# Reading an antibody's interface with a Strongyloidea C-type lectin domain

Target, a C-type lectin domain-containing protein from Strongyloidea: MTVYSTCLAFSVYFGTVANQENFADAEDECMRIGGHLPSISNAFENAAVQNAVQKLLGTNFGGKIIIGYSNLMNKGFTWSDGNPSKYTNWAPGEPVTAVGGVAWMDFLTGWWNTAAPLATSHFICALPSHRINC

Starting antibody Fv: VH: QVQLQQSGAELVRPGTSVKVSCKASGYGVTSLGFEWIKQRPGQGLEWIGVIFPYIDKINYNEKFRVKATLTADKSSSTAYMQLSSLTSDDSAVYFCARKLFHYWGQGTLVTVSA VL: DIVMTQAAPSVPVTPGESVSISCRSSKSLKPGDFGYILFWFLQRPGQSPQVLIYRTSNRFSGVPDRFSGSGSGTAFTLRISRVEAEDVGVYYCMQIYGTLSTFGSGTRLEIK

Predicted starting complex, target first:
């Protein structure tokens, strides 16, 4: 288990190598440990999530993970941790809202795709750092 | 499929300690926590705490923070709960559970008798 | 500290009838994007508890559709339609608030 911690990320990442869940169940598991599915406010954070996935889950799991961005409340896409950021990194042609209400990230490219709310994939959890001034 | 096997019943004297185990096996989530729950005879369920062995995190119900000590052995996928300074109030069935209480062990009866 | 209250310690029913079991939280759950983290469990005599409902209204795999959950804020309900003999047992609600969990006091379902 690898903990990815930097002063720039404001988050500590934790991952599980064995589990696939849908968006809501993955968020529930993250909340159990005091975190959320990752939110992403800029390209640096997008890359930080990519790096964390590679370190925690490796390269053989299929290439996509759930991130904390969804339209499940039918109010537009929002982050499950309450992050107000409007940053996106949708792949060309995305989002395809007629098909899905949740976002997945391809960890190799960093591009986001929509997926059906009940579709399952791997995920990591982000916890806020208590030491943000380091 | 995740299976949880708990250690056998214990008959112990007041003032001593006891350690119960919960071994996880089968296909499933290996990195999630082990939950511990107490149920006295004819009474309801009380959450004791959770240990996350792979991230070295433990959260206790404050009521049990002194009574219970949670530990785990990652290599054998086994969680342990030690109960100290036993009294008759500690006589109960103790359950372990995983994956947000979706999977439960069979329970371990602890009887504290003079 | 959160207290979960199930006001009825037992509820008698006739097979085939419907019943509702209530659970009240001393503190409102934070509304998340996906509902409240409120569970319902059944413990049959001599058995470990088993999950029926998670996130207030979602049935766990294999749970019959005659079980349904609802509620918000501080008040939650498990409804069992067309009660069967196999439904005998004690029903517990459970709240997760942050990293802590609290079980309700339990409601025994008794079939006449």
């Amino acid at each position: 288990m690898t903990v990815y911690s930097t002063c720039l990320a404001f988050s500590v990442y934790f991952g599980t190598v064995a589990n696939q869940e849908n968006f809501a169940d993955a968020e529930d598991e993250c909340m159990r440990i005091g975190g959320h599915l990752p939110s992403i406010s800029n390209a640096f954070e997008n890359a930080a999530v990519q790096n964390a996935v590679q370190k925690l889950l490796g390269t053989n799991f299929g290439g996509k993970i759930i991130i904390g961005y969804s339209n499940l409340m039918n109010k537009g896409f929002t982050w499950s941790d309450g992050n107000p950021s409007k940053y996106t990194n949708w792949a060309p042609g995305e989002p395809v809202t007629a098909v899905g209400g949740v976002a997945w990230m391809d960890f190799l490219t960093g591009w986001w795709n929509t997926a059906a709310p009940l579709a399952t994939s791997h995920f990591i959890c982000a916890l806020p750092s208590h030491r943000i001034n380091c | 499929q995740v299976q949880l096997q708990q250690s056998g019943a214990e008959l112990v004297r007041p003032g001593t300690s006891v350690k119960v185990s919960c071994k996880a096996s089968g296909y499933g989530v290996t990195s999630l926590g082990f939950e511990w729950i107490k149920q006295r005879p004819g009474q309801g369920l009380e959450w004791i705490g959770v240990i996350f062995p792979y991230i070295d995190k433990i959260n206790y119900n404050e009521k049990f923070r002194v009574k219970a000590t949670l530990t785990a052995d990652k290599s054998s996928s086994t969680a342990y709960m030690q109960l100290s300074s036993l009294t008759s109030d500690d006589s109960a069935v103790y359950f372990c559970a995983r994956k947000l209480f979706h999977y439960w062990g069979q329970g371990t009866l602890v009887t504290v008798s003079a | 500290d959160i207290v979960m209250t199930q006001a009825a310690p037992s509820v008698p029913v006739t097979p085939g009838e419907s019943v509702s079991i209530s659970c009240r939280s001393s503190k409102s759950l934070k509304p998340g994007d996906f509902g409240y983290i409120l569970f319902w469990f059944l413990q049959r005599p001599g058995q470990s508890p088993q999950v029926l409902i998670y996130r207030t209204s979602n049935r766990f795999s294999g749970v019959p559709d005659r079980f349904s959950g609802s509620g918000s804020g501080t008040a939650f309900t498990l409804r069992i339609s067309r009660v069967e003999a196999e439904d005998v047992g004690v029903y517990y609600c459970m709240q997760i608030y942050g990293t802590l969990s609290t079980f309700g006091s339990g409601t025994r379902l008794e079939i006449k």

The site centres on a target helix carrying acidic D25, E27, D28 and E29, hydrophobic F23, M31 and I33, and basic R32. Beside it lies a target loop that includes L72 and M73. None of these antibodies has been made or tested; both structures and binding effects are computed.

Antibody residues are labelled heavy or light, and numbering is sequential along each chain. Each trial mutates the best design so far, the incumbent, and only an improvement is carried forward.

## The edges of the site

Q: Light F34 rests against target F23, E27 and L72. Does light F34W make the antibody stickier?

A: No, it is predicted to be about equally sticky. Tryptophan keeps those neighbours and adds target A24 and S80, so phenylalanine probably already supplies the useful packing.

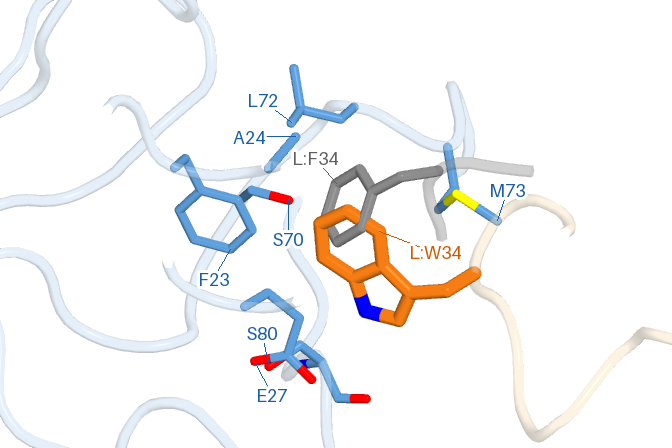
Light F34W near target F23, E27 and L72, with the old binder laid onto the new pose, the old side chain gray, the new one orange and target residues blue. These views use one predicted model apiece and draw its polar contacts as dashes; the text counts only contacts that most of the models share.

Q: Light Y54, in the framework, grazes target D25. Does light Y54D do anything to binding?

A: Yes, it weakens predicted binding. The complex cannot be placed reliably, so its contacts are unknown, but repulsion between neighbouring carboxylates is a plausible cause.

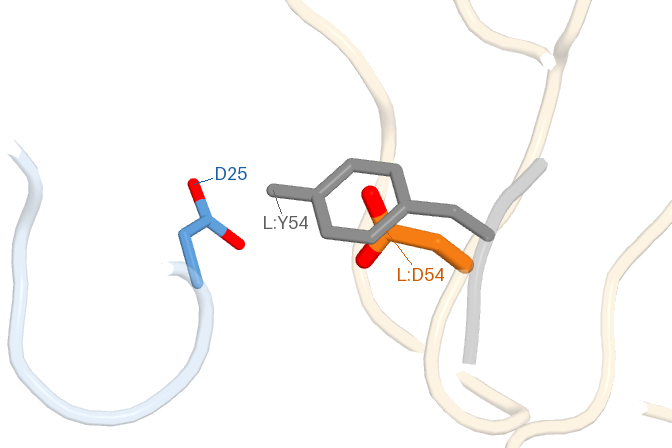
Light Y54D with target D25.

Q: Light G32 has no steady partner, and light D33 lies against target M73. Does light G32A + D33R raise, lower or preserve binding?

A: It preserves predicted binding. Alanine reaches target M31, while arginine touches target M73 and S80 and hydrogen-bonds to the backbone of W79 and S80. The cost of immobilising and desolvating arginine may cancel these gains.

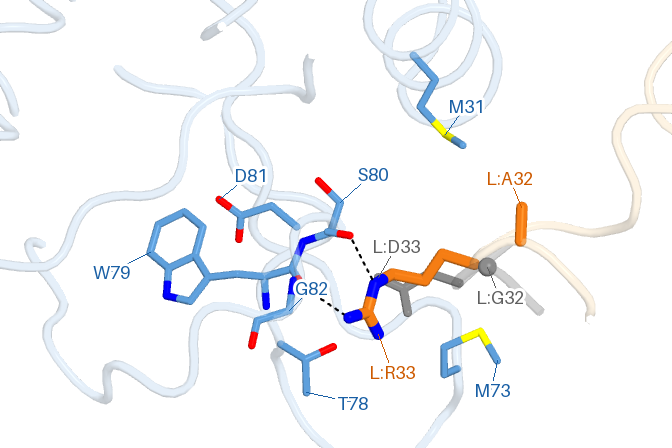
Light G32A + D33R with target M31, M73, W79 and S80.

Q: Heavy Y54 only brushes target M1. Does heavy Y54W make the antibody stickier?

A: No, modelled binding is about the same. Tryptophan merely skims target F14, probably burying too little surface to matter.

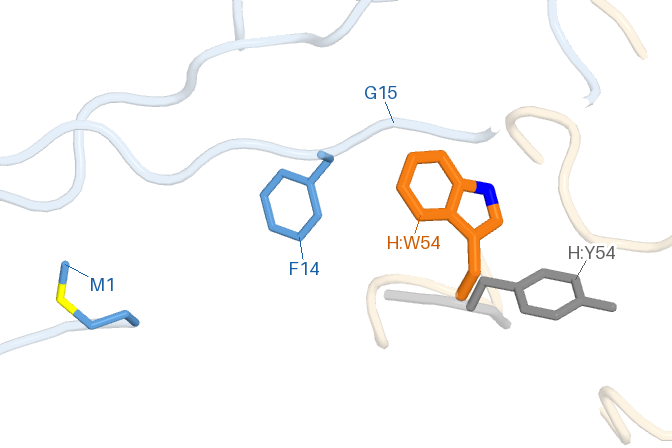
Heavy Y54W with target M1, F14 and G15.

## CDR-L1 and the loop around target M73

Q: Light D33 still has only target M73 for a partner. Does light D33Y affect binding at all?

A: Yes, it strengthens predicted binding, and this design becomes the incumbent. Tyrosine packs against target F23, M73 and S80 and hydrogen-bonds to S70 and T78, through both their backbones and side chains. The pocket appears to suit a ring that covers its nonpolar wall while delivering a hydroxyl to its polar groups.

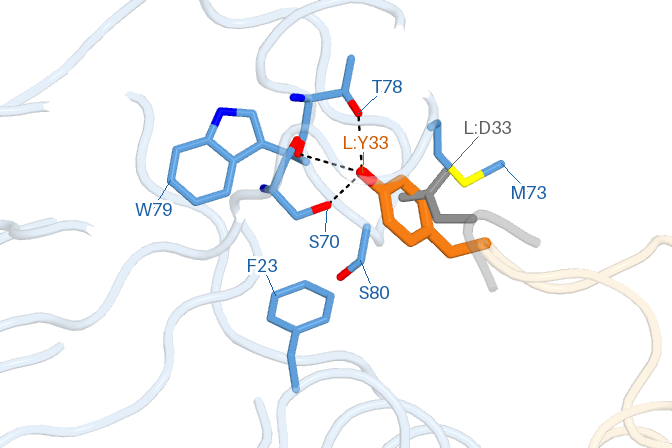
Light D33Y with target F23, S70, M73, T78 and S80.

Q: Heavy I55 sits against target F14 and I33, and light Y33 fills the pocket just described. Does heavy I55G + light Y33I raise, lower or preserve binding?

A: It lowers computed binding. Glycine hardly reaches target F14. Light I33 keeps target M73 and S80 but loses F23 and the hydrogen bonds, and light I37 leaves target M31. Both mutations remove hydrophobic packing, so either could be responsible.

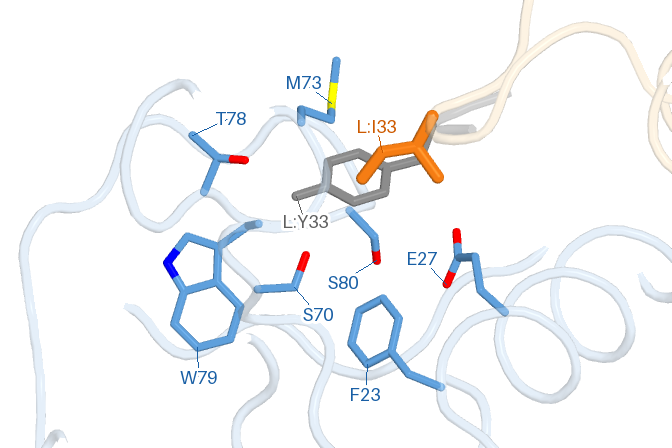
Light Y33I with target F23, S70, M73, T78 and S80.

Q: Light Y33 hydrogen-bonds to target S70 and T78, while light Y54 grazes target D25. Does light Y33F + Y54K make the antibody stickier?

A: No, it is modelled as about equally sticky. Phenylalanine keeps the ring packing without the hydrogen bonds, and lysine forms a salt bridge with target D25. Heavy T30 and Y54 also gain contact with target M1 and V3, respectively. The gains may offset the missing hydroxyl, or each effect may be small.

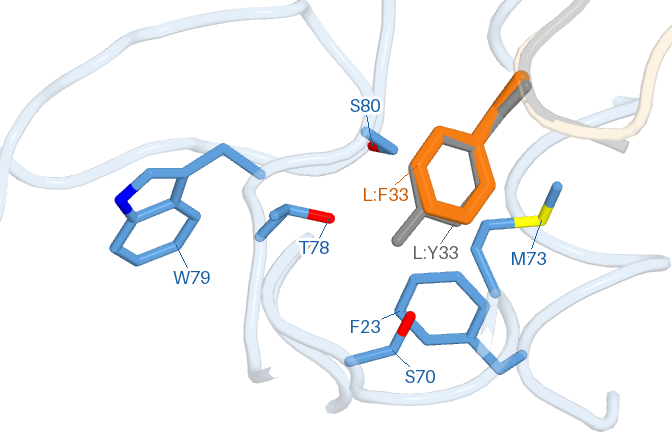
Light Y33F with target F23, S70, M73 and T78.

Q: Light Y33 both packs and hydrogen-bonds in its pocket. Does light Y33W do anything to binding?

A: Yes, it weakens predicted binding. Tryptophan still meets target F23, M73 and S80, but the hydrogen bonds disappear and light I37 loses target M31. Its larger ring probably cannot reproduce tyrosine's polar fit and may nudge the antibody loop.

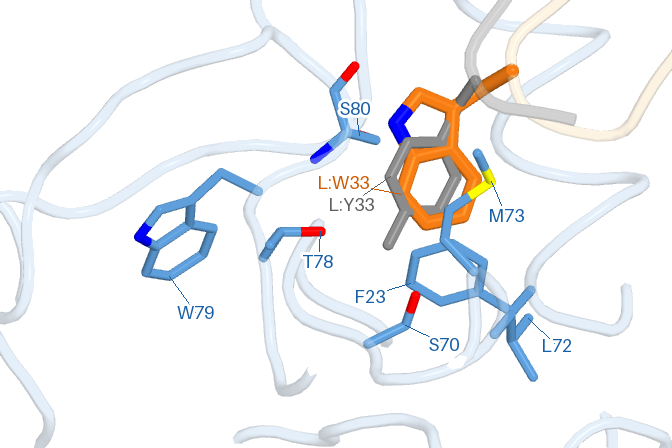
Light Y33W with target F23, M73, T78 and S80.

## The helix face at target D28 and M31

Q: Heavy K57 now only skims target I33, and light I37 touches target M31. Does heavy K57L + light I37L raise, lower or preserve binding?

A: It raises predicted binding, and both mutations enter the incumbent. Heavy L57 has no steady partner, light L37 spans target D28 and M31, and light Y33 gains target W79. Leucine's different branching may fit the helix better, though this trial cannot divide the credit between the mutations.

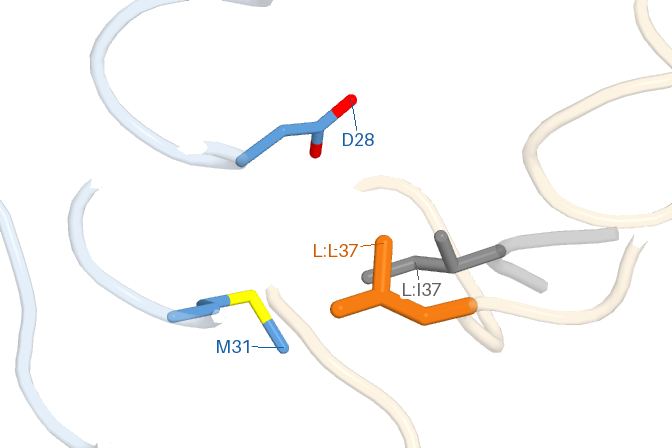
Light I37L with target D28 and M31.

Q: Light G32 makes only glancing contact with target M31. Does light G32Y make the antibody stickier?

A: Yes, it is predicted to be stickier and becomes the incumbent. Tyrosine covers target D28 and M31 and hydrogen-bonds to D28. Light F34 trades target M73 for E27, light R55 bonds to the backbone of target A24, and the backbone of light G98 bonds to target R32. The ring likely fills empty space, and replacing glycine may also steady the loop.

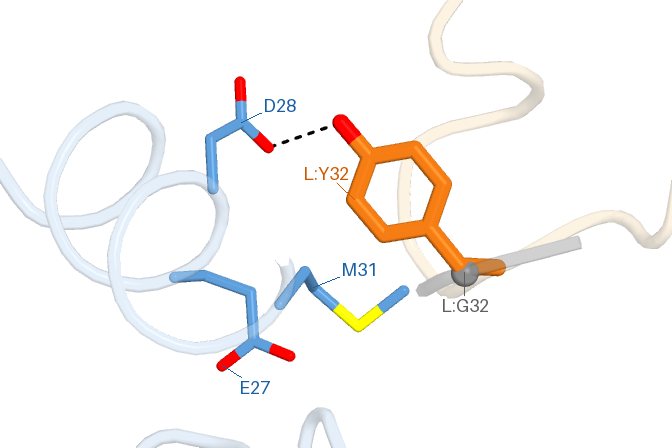
Light G32Y with target E27, D28 and M31.

## The heavy-chain loops and CDR-L3

Q: Heavy K99 forms a salt bridge with target E21. Does heavy K99Y affect binding at all?

A: Yes, it weakens modelled binding. Tyrosine only brushes target N19, E21 and E29, although light F34 regains target M73. A neutral ring seems a poor substitute for a positive charge on this acidic patch.

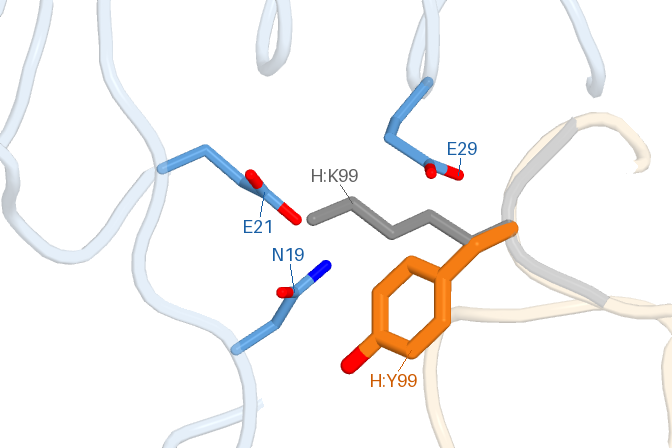
Heavy K99Y with target N19, E21 and E29.

Q: Heavy T30 rests on target N19. Does heavy T30F raise, lower or preserve binding?

A: It preserves predicted binding. Phenylalanine meets target A18 instead, and light L37 loses target M31. This looks like an exchange of peripheral contacts with little net value.

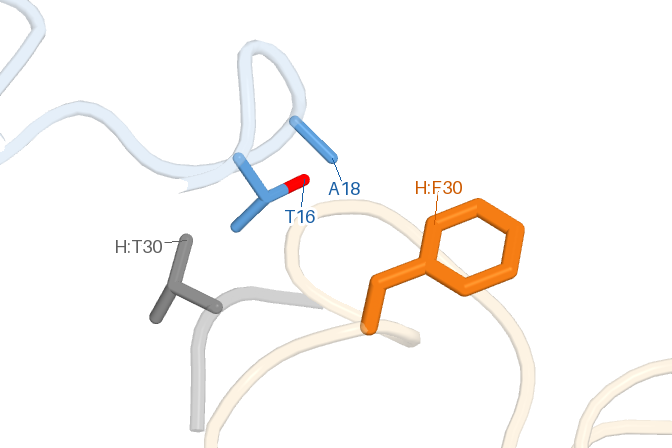
Heavy T30F with target T16 and A18, the old binder laid onto the new pose.

Q: Heavy F52 lies against target R32 and I33, and heavy Y54 now touches target V3. Does heavy F52H + Y54L make the antibody stickier?

A: No, computed binding is about equal. Both replacements keep the same partners, while light G98 loses its bond to target R32. These positions seem to accept other side chains that cover the same surface.

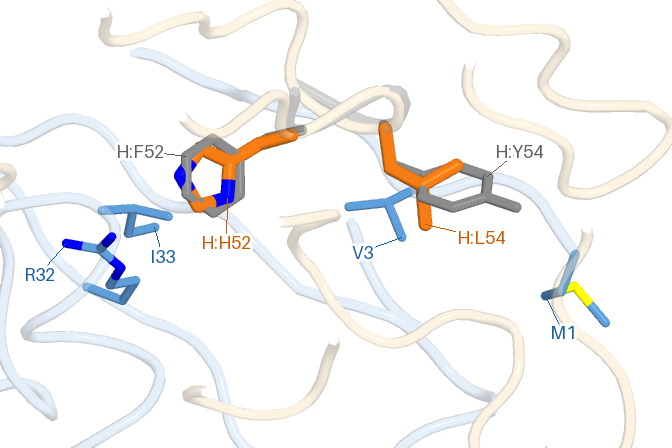
Heavy F52H + Y54L with target V3, R32 and I33.

Q: Heavy T30 touches target N19, while light T99 touches target I33 and bonds through its own backbone to target R32. Does heavy T30F + light T99I do anything to binding?

A: Not really, it is predicted to be neutral. Phenylalanine settles on target T16. Isoleucine loses target I33 but keeps the backbone bond, presumably because that needs no particular side chain. Light G98 again releases target R32.

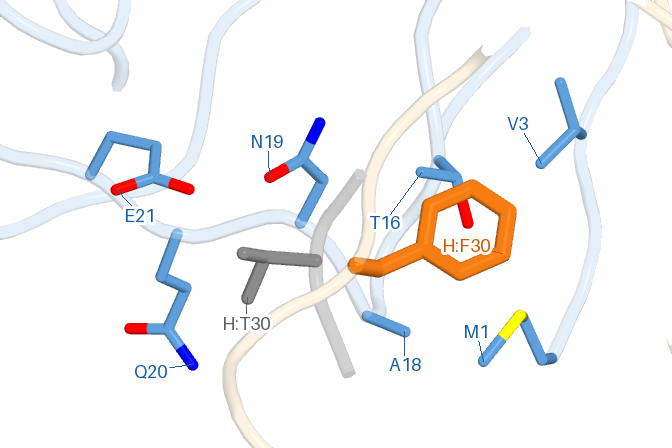
Heavy T30F with target T16, A18 and N19.

Q: Heavy E35 forms a salt bridge with target R32. Does heavy E35I raise, lower or preserve binding?

A: It lowers predicted binding sharply, leaving no dependable model of the contacts. In the incumbent, both chains surround target R32, and enclosing that positive charge without a countercharge is probably very costly.

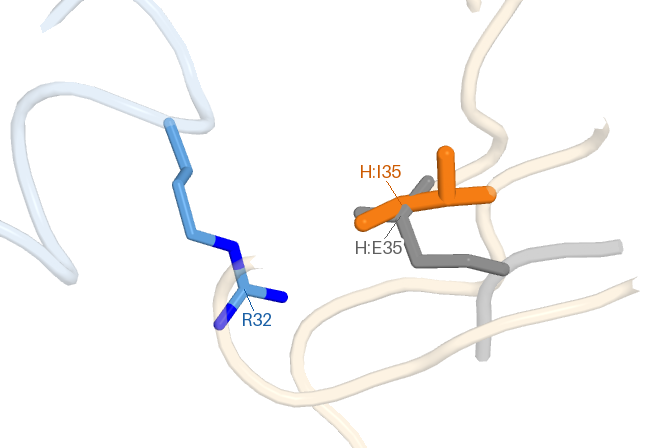
Heavy E35I with target R32.

Q: Heavy F52 packs against target R32 and I33, and light L100 just grazes target R32. Does heavy F52Y + light L100Q make the antibody stickier?

A: No, it is expected to be about equally sticky. Tyrosine keeps the packing and bonds to the backbone of target R32, while glutamine stays marginal. Light G98 loses its bond to that arginine, so gain and loss may balance, or both be minor.

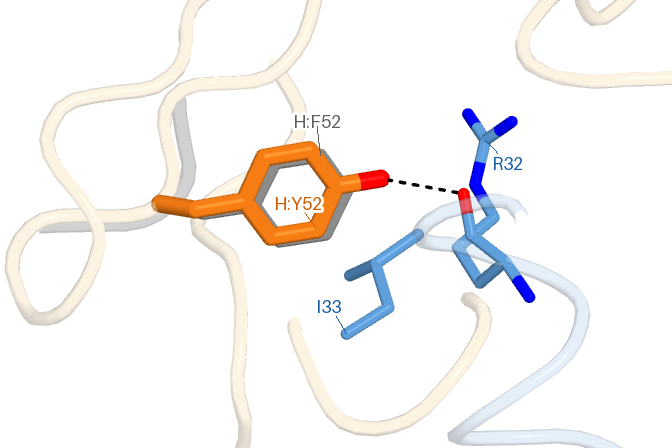
Heavy F52Y with target R32 and I33.

## The light chain beside target D25 and D28

Q: Light L37 spans target D28 and M31, and light Y54 brushes target D25. Does light L37I + Y54R affect binding at all?

A: Yes, it weakens predicted binding. Arginine forms a salt bridge with target D25, and light Y33 and F34 gain target T78 and M73, respectively. However, light I37 and Y32 no longer pack against target D28, and heavy L100 loses target E29. Poorer helix packing with isoleucine would fit the earlier trial containing light I37L, but arginine could also contribute.

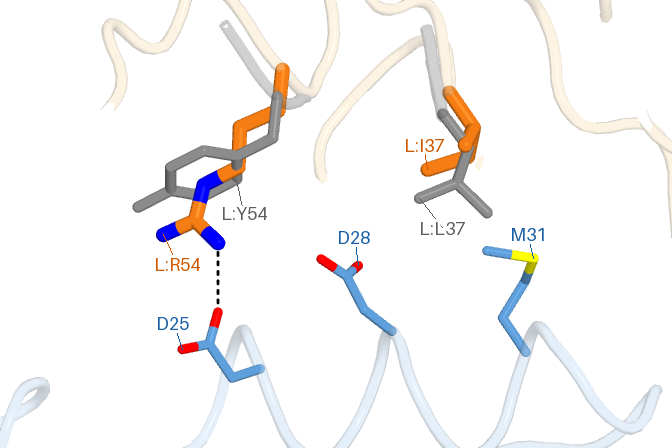
Light L37I + Y54R with target D25, D28 and M31.

## The whole interface

The best design carries heavy K57L + light G32Y + light D33Y + light I37L and is predicted to bind far better than the start.

Its sequence: VH: QVQLQQSGAELVRPGTSVKVSCKASGYGVTSLGFEWIKQRPGQGLEWIGVIFPYIDLINYNEKFRVKATLTADKSSSTAYMQLSSLTSDDSAVYFCARKLFHYWGQGTLVTVSA VL: DIVMTQAAPSVPVTPGESVSISCRSSKSLKPYYFGYLLFWFLQRPGQSPQVLIYRTSNRFSGVPDRFSGSGSGTAFTLRISRVEAEDVGVYYCMQIYGTLSTFGSGTRLEIK

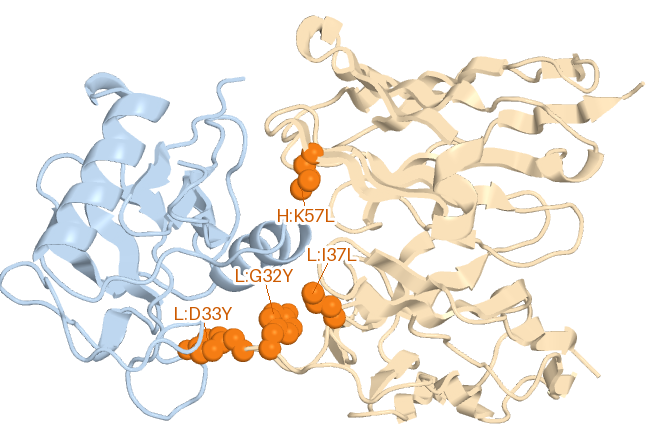
The final complex, with the target pale blue, the binder pale orange and side chains that differ from the start as orange spheres.

The predictions favor matching the target's charges. Heavy E35 opposite target R32 matters most among the positions tried, and heavy K99 opposite target E21 is also worth keeping. Light R55 pairs with target D25 and D28, though no trial varies it.

In CDR-L1, they favor rings with polar tips: light Y32 over target D28 and M31, and light Y33 reaching target S70 and T78. Light position 34 accepts phenylalanine or tryptophan. Leucine appears preferable at light position 37, on evidence from paired mutations only.

Larger rings at heavy positions 30 and 54 bring no predicted gain, nor does either design that adds a salt bridge from light position 54. The predictions argue against aspartate there, against tryptophan at light position 33, and above all against replacing the charged partner of target R32 with a hydrophobic side chain.